# Designing a minibinder for D-ribose pyranase

The target is D-ribose pyranase: MKRRGILHPELSAHLARLGHTDTFVIGDCGLPIPPGVARVDLAVTLGVPGFAEVTDSILAEIEVEAAVIAAEAAGSPAGEVLRARFPGAASVAHEEFKQLTAQARFVVRTGETTPFSNVIVRCGVPF

The starting binder is: SRARRRLLEEFEAFVEETGEDPEELAREGFYFLLDNLRAKGDDVSSIKRAFEEEGQPPLDAVADLVDYVVDNAGEAAANRLVSLFFIFLRN

Predicted structure:
Amino acid sequence: MKRRGILHPELSAHLARLGHTDTFVIGDCGLPIPPGVARVDLAVTLGVPGFAEVTDSILAEIEVEAAVIAAEAAGSPAGEVLRARFPGAASVAHEEFKQLTAQARFVVRTGETTPFSNVIVRCGVPF
Amino acid sequence: SRARRRLLEEFEAFVEETGEDPEELAREGFYFLLDNLRAKGDDVSSIKRAFEEEGQPPLDAVADLVDYVVDNAGEAAANRLVSLFFIFLRN
């Protein structure tokens, strides 16, 4: 049995396949997932699981070199959560954010209901 | 159903409040909810066909998805689907 880390097999598999410069999204329950982008749907119900706890679990397992968030998050409680975890993240309009999600390897959907609780993560190297 | 009535009443208020195009909003929301239901294993192909091939108005198609959930999972589940619809529209 694993001592720690992500127990979800599909999420673990997607994370293990990530290479340098690959992108993926962690998002709230209202974020549309474009056709052709793999869906890792963790939402049990509205609000469960939360964005912050899913993000923290994932960040413990990967190297991040860049992140993109929606500029609109500044007007939402999501802004503080995102800036704490991705202080150097680039900001774009949410409409552009949604367009950029089409390039992601997969989207991790949380149950989060707070608007604009979404991030595009670009993978770095651990070496 | 109560979930259907809530959908229709709150959608009217949302359109009035935002001034956005009701047909485009309902169309976008329909596909979002369709994807959500299909990801959970629901077969909503007849509702999709009615909208795409038979000219059903988009809001009526959304309402049919809500009624599908009432029939298959009850009013509480349908009420959560209506909440999700508006979470999407405000996002």

All structures and binding changes here are computed predictions, not laboratory measurements.

## Helices 2 and 5 at the target surface

Design 1 makes two mutations in the starting binder, F32→R in helix 2 and I87→M in helix 5. F32 rests on target G30 and P32, and I87 lies against target C29 and T113. Would the predictions make you regret ordering this variant?

Result: Probably; predicted binding gets far worse, and the starting binder is kept. The variant cannot be placed reliably on the target, so its contacts are unknown. Glycine and proline offer a surface that plausibly suits a flat ring better than a charged chain, but either mutation could be responsible.

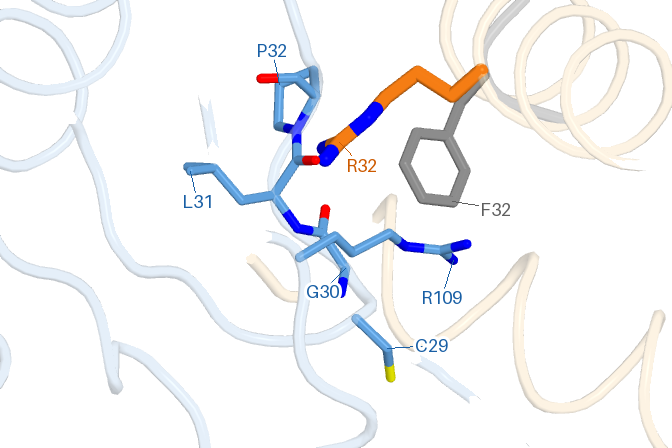
Binder F32→R, laid onto the earlier pose near target G30 and P32, with the old side chain gray, the new one orange and target residues blue. Dashes in these pictures mark polar contacts in a single prediction; the text follows the consensus of the predictions, so the two can differ.

Design 2 carries R80→I in helix 5, where the binder's arginine leans on target L46. What is the predicted consequence for binding?

Result: Decline, and a large one. No dependable binding arrangement emerges. Isoleucine might seem a natural partner for leucine, but this position may need a flexible side chain with a polar tip.

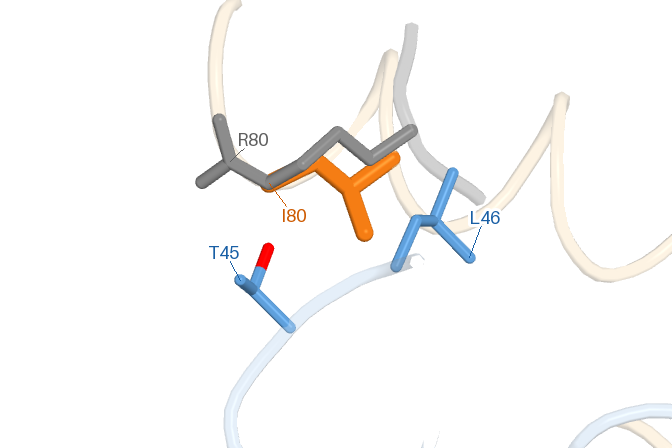
Binder R80→I beside target T45 and L46.

Design 3 combines A39→H in helix 2 with R90→F in helix 5. Binder A39 sits against target R39, while R90 only grazes target F116. If the budget covers only variants predicted to improve binding, does this one qualify?

Result: It doesn't; predicted binding goes down, and the variant's position on the target is uncertain. Histidine may crowd a spot that alanine fits, although the loss of the arginine could matter too.

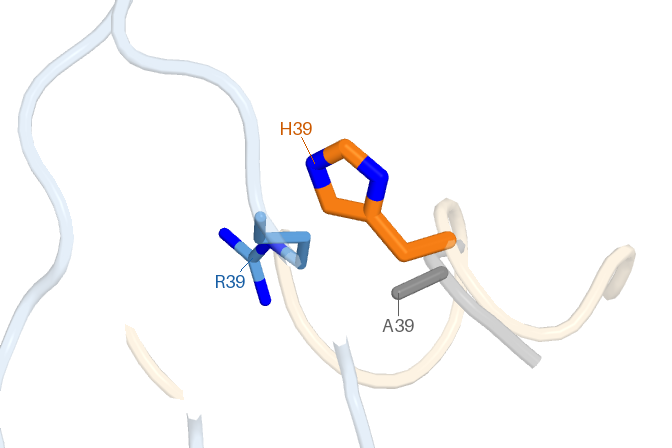
Binder A39→H beside target R39.

Design 4 makes F32→L and D35→E, both in helix 2. F32 covers target G30 and P32, and D35 makes only glancing contact with target R39. Is the variant expected to hold the target more tightly?

Result: Seemingly not; its predicted grip loosens greatly, with no trustworthy picture of the complex. Both mutations look conservative, yet leucine lacks the ring's flat face and glutamate moves the charge outward. Their effects cannot be separated.

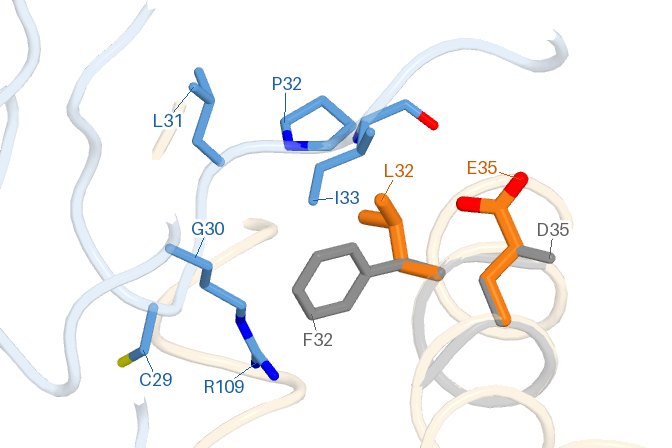
Binder F32→L and D35→E, laid onto the earlier pose near target G30, P32 and I33.

Design 5 pairs F32→K with R90→H, replacing the binder's ring over target G30 and P32 and the arginine that brushes target F116. Does it lose or gain predicted affinity relative to the best design so far?

Result: It loses a great deal of predicted affinity, and where it would bind is unclear. As in design 1, a charge replaces an aromatic contact. That is a plausible cause, though the second mutation again prevents a firm assignment.

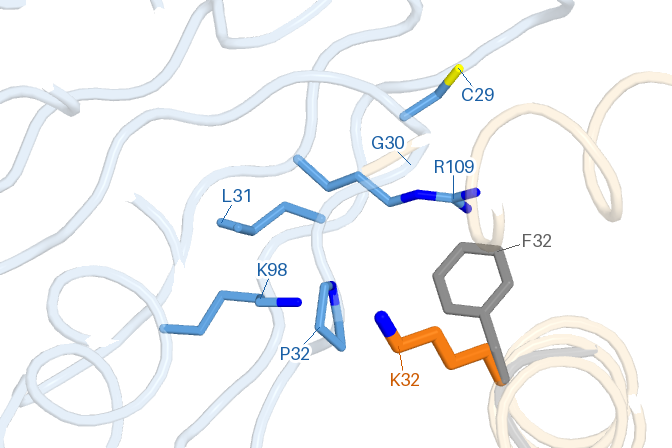
Binder F32→K, laid onto the earlier pose near target G30, P32 and K98.

## Around target R39, R109 and the G30 loop

Design 6 carries N36→Q in helix 2, where the binder's asparagine forms a hydrogen bond with target R109. Going by the prediction, is this an order you would regret?

Result: Probably; predicted binding gets worse, and the complex is too uncertain to read contacts from. Glutamine keeps the amide but adds a carbon, which suggests that side-chain length matters here.

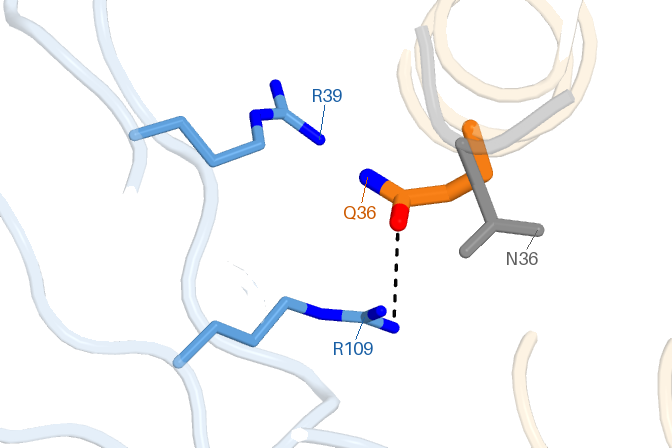
Binder N36→Q near target R39 and R109.

Design 7 makes D35→Y, at the binder position that lightly touches target R39. Which verdict describes the expected effect on binding?

Result: Decline, by a wide margin. The variant finds no convincing placement, and the starting binder remains the best design so far. The slight original contact does not explain so large a loss. The ring may be too bulky, or the negative charge may be useful near an arginine.

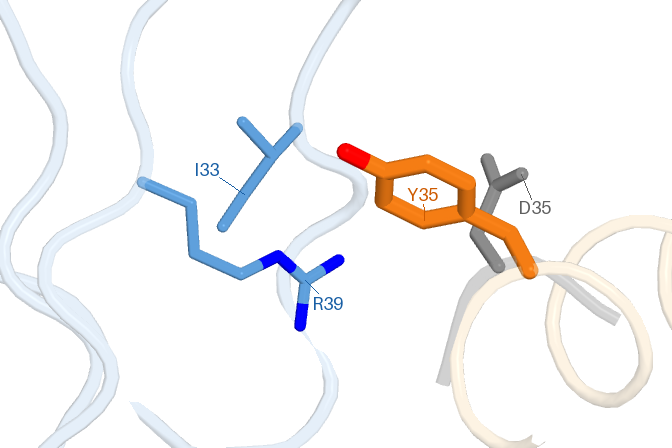
Binder D35→Y near target I33 and R39.

Design 8 combines N36→D in helix 2 with F88→H in helix 5. Binder N36 hydrogen-bonds to target R109, and F88 lies on target P32. Does it earn a place in a budget reserved for predicted improvements?

Result: It qualifies; predicted binding goes up, and both mutations are carried forward. D36 forms salt bridges with target R39 and R109, although it also sits near the like charge of target D41. H88 keeps the P32 contact, adds one with target G30 and hydrogen-bonds to that glycine's backbone. Each mutation roughly preserves shape while adding a polar interaction, so either or both could explain the gain.

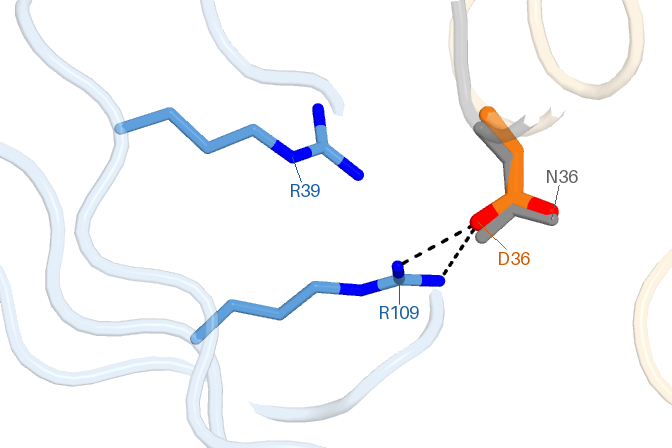
Binder N36→D near target R39 and R109.

## The target's L46 and C29–P32 surfaces

Design 9 adds S83→I to design 8. This serine in the binder's helix 5 just reaches target L46. Does the prediction show a tighter hold?

Result: Seemingly not; the predicted grip stays similar, and the mutation is not kept. I83 does settle against L46, but an added nonpolar contact need not bring a net gain. Binder R80 and L84 already touch that leucine, perhaps leaving little more to bury.

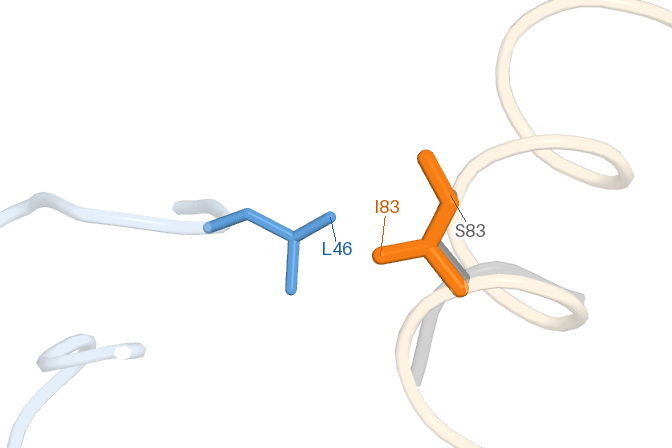
Binder S83→I beside target L46.

Design 10 makes F32→T, at the binder's contact with target G30 and P32. Is affinity predicted to rise or fall relative to the best design so far?

Result: Predicted affinity falls sharply, and no reliable complex is obtained. Here position 32 changes alone, so the loss belongs to this mutation. A small polar side chain probably cannot cover the loop as the ring does, which fits the earlier results with arginine, leucine and lysine.

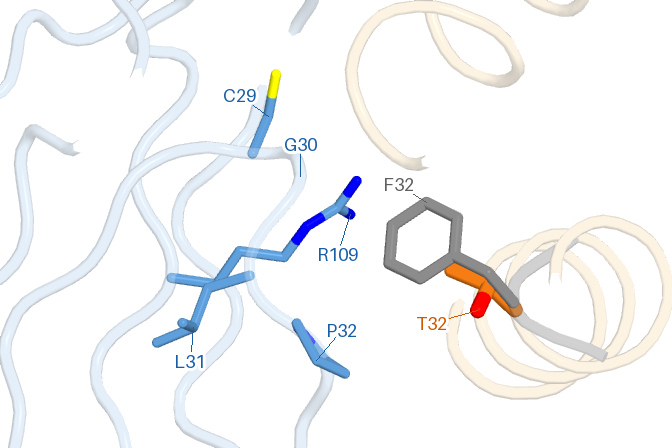
Binder F32→T, laid onto the earlier pose near target G30, L31 and P32.

## The binder's last residue and its two contact helices

Design 11 pairs L84→Y in helix 5 with N91→A in the terminal loop. Binder L84 contacts target C29 and L46, and N91 hydrogen-bonds to target D28 and the backbone of F116. Do the predictions give cause to regret ordering it?

Result: Probably; predicted binding gets worse. Y84 keeps the leucine's partners and also reaches target R109, whereas A91 loses the hydrogen bonds and only skims target H94 and F116. Elsewhere, binder R80 gains contact with target T45, S83 closes on L46, and K40 approaches the like-charged R109. The larger ring may shift the fit, or alanine may offer too little contact.

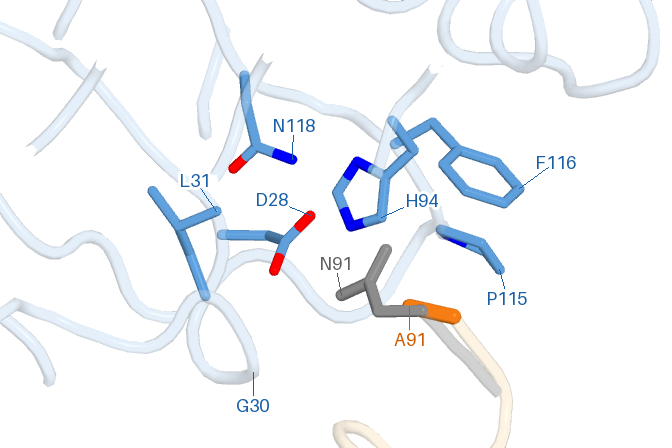
Binder N91→A near target D28, H94 and F116.

Design 12 makes D35→R and A39→E in helix 2. Both binder positions face target R39, D35 marginally and A39 closely. What, happens to predicted binding?

Result: Decline. R35 hydrogen-bonds to the backbone of target I33 but brings a positive charge near target R39. E39 lies against that arginine without forming a salt bridge. Binder K40 also nears target R109, and N91 loses its bond to the F116 backbone. Repulsion at position 35 is a reasonable suspect, though it is not tested alone.

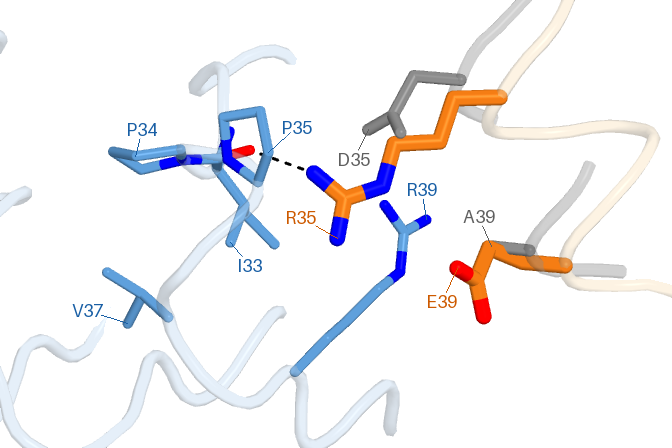
Binder D35→R and A39→E near target I33 and R39.

Design 13 combines D36→E with H88→F, the latter restoring the starting residue. Binder D36 pairs with target R39 and R109, while H88 touches target G30 and P32 and bonds to the G30 backbone. With funds only for predicted gains, does it make the cut?

Result: It doesn't; predicted binding goes down. E36 keeps the salt bridges and remains close to target D41. F88 retains only the P32 contact, and binder A39 parts from target R39. The missing backbone hydrogen bond may matter, and so may the extra length at position 36, which would echo design 6.

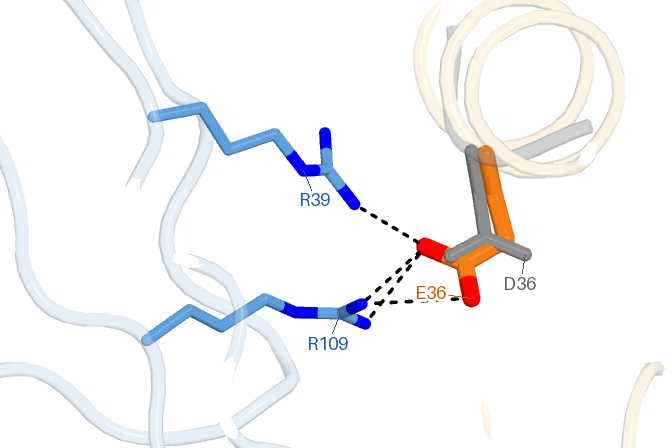
Binder D36→E near target R39 and R109.

Design 14 carries N91→S, replacing the binder asparagine that hydrogen-bonds to target D28 and the F116 backbone. Is this variant modelled to grip more tightly?

Result: Seemingly yes; predicted binding improves, and design 14 becomes the best design so far. S91 gives up those hydrogen bonds and nestles against F116. The contacts alone do not explain the gain, although a small polar residue may fit this spot more easily. The result also warns against blaming design 11's decline on lost hydrogen bonds alone.

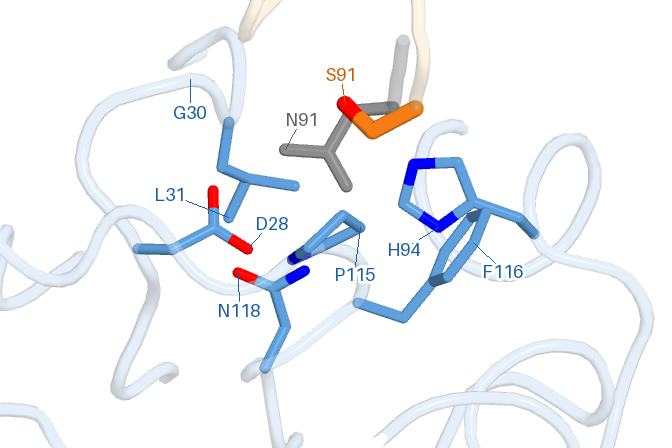
Binder N91→S near target D28, H94 and F116.

Design 15 makes F32→L and L84→F. Binder F32 lies over target G30 and P32, and L84 meets target C29 and L46. Against the best design so far, is predicted affinity lost or gained?

Result: Much of the predicted affinity is lost, and the binding geometry is unresolved. Both mutations resemble earlier setbacks: removing the ring at 32 and introducing one at 84. Either could contribute.

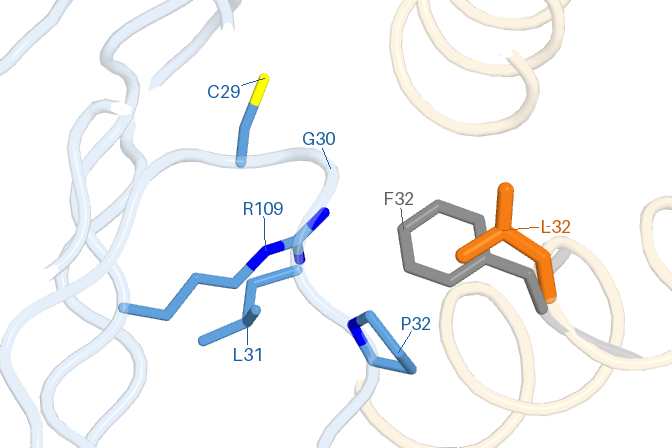
Binder F32→L, laid onto the earlier pose near target G30, L31 and P32.

Design 16 pairs A39→S in helix 2 with R80→E in helix 5. Binder A39 rests against target R39, and R80 against target L46. On the predictions, would you regret this order?

Result: No, predicted binding improves, and both mutations are kept. S39 preserves the R39 contact, while E80 stays against L46 and adds a hydrogen bond to target T45. That bond may help, and it fits the preference for a polar tip suggested by design 2, but neither mutation is isolated. The gain comes even though binder L84 leaves L46 and K40 sits near the like-charged R109.

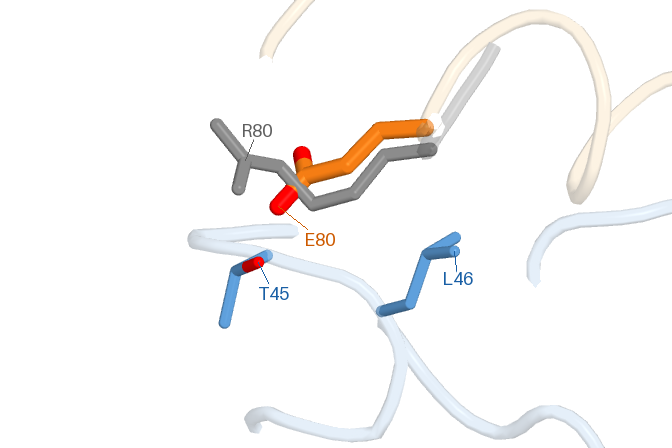
Binder R80→E beside target T45 and L46.

## The complete interface

Design 16 is the best overall, carrying N36→D, A39→S, R80→E, F88→H and N91→S. It is predicted to bind far better than the starting binder, with a confidently modelled interface.

Its sequence is: SRARRRLLEEFEAFVEETGEDPEELAREGFYFLLDDLRSKGDDVSSIKRAFEEEGQPPLDAVADLVDYVVDNAGEAAANELVSLFFIHLRS

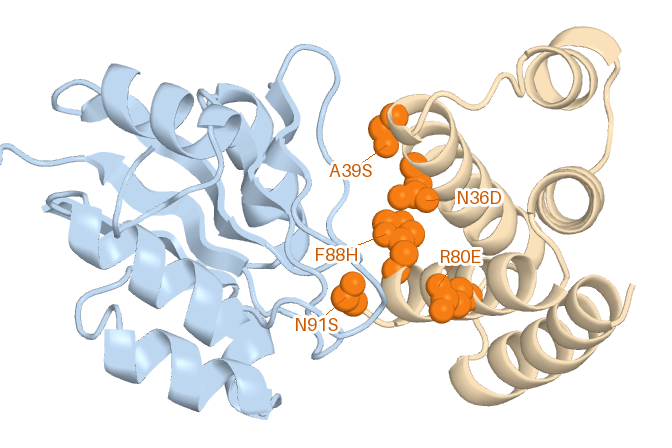
The final complex, with the target pale blue, the binder pale orange and side chains that differ from the start as orange spheres.

On helix 2, the predictions favor an aromatic F32 over target G30 and P32. They favor a short acidic residue at binder position 36, which in the final model pairs with target R109, and a small residue at 39 against target R39. The unmutated binder E28 adds a salt bridge with target K98.

On helix 5, they favor a flexible, polar-tipped side chain at 80, where glutamate reaches target T45 and L46. Aliphatic L84 and I87 cover target C29, with I87 also touching L46 and T113. H88 combines a ring against target P32 with a hydrogen bond to the G30 backbone, and a small S91 meets target F116. The support for D36, S39, E80 and H88 comes from paired mutations.

The predictions argue most strongly against replacing F32, since every variant that does so fares far worse. They also disfavor tyrosine at 35, glutamine at 36 and isoleucine at 80. Less certainly, they discourage a positive charge at 35, larger residues at 39, aromatic rings at 84 and replacing R90.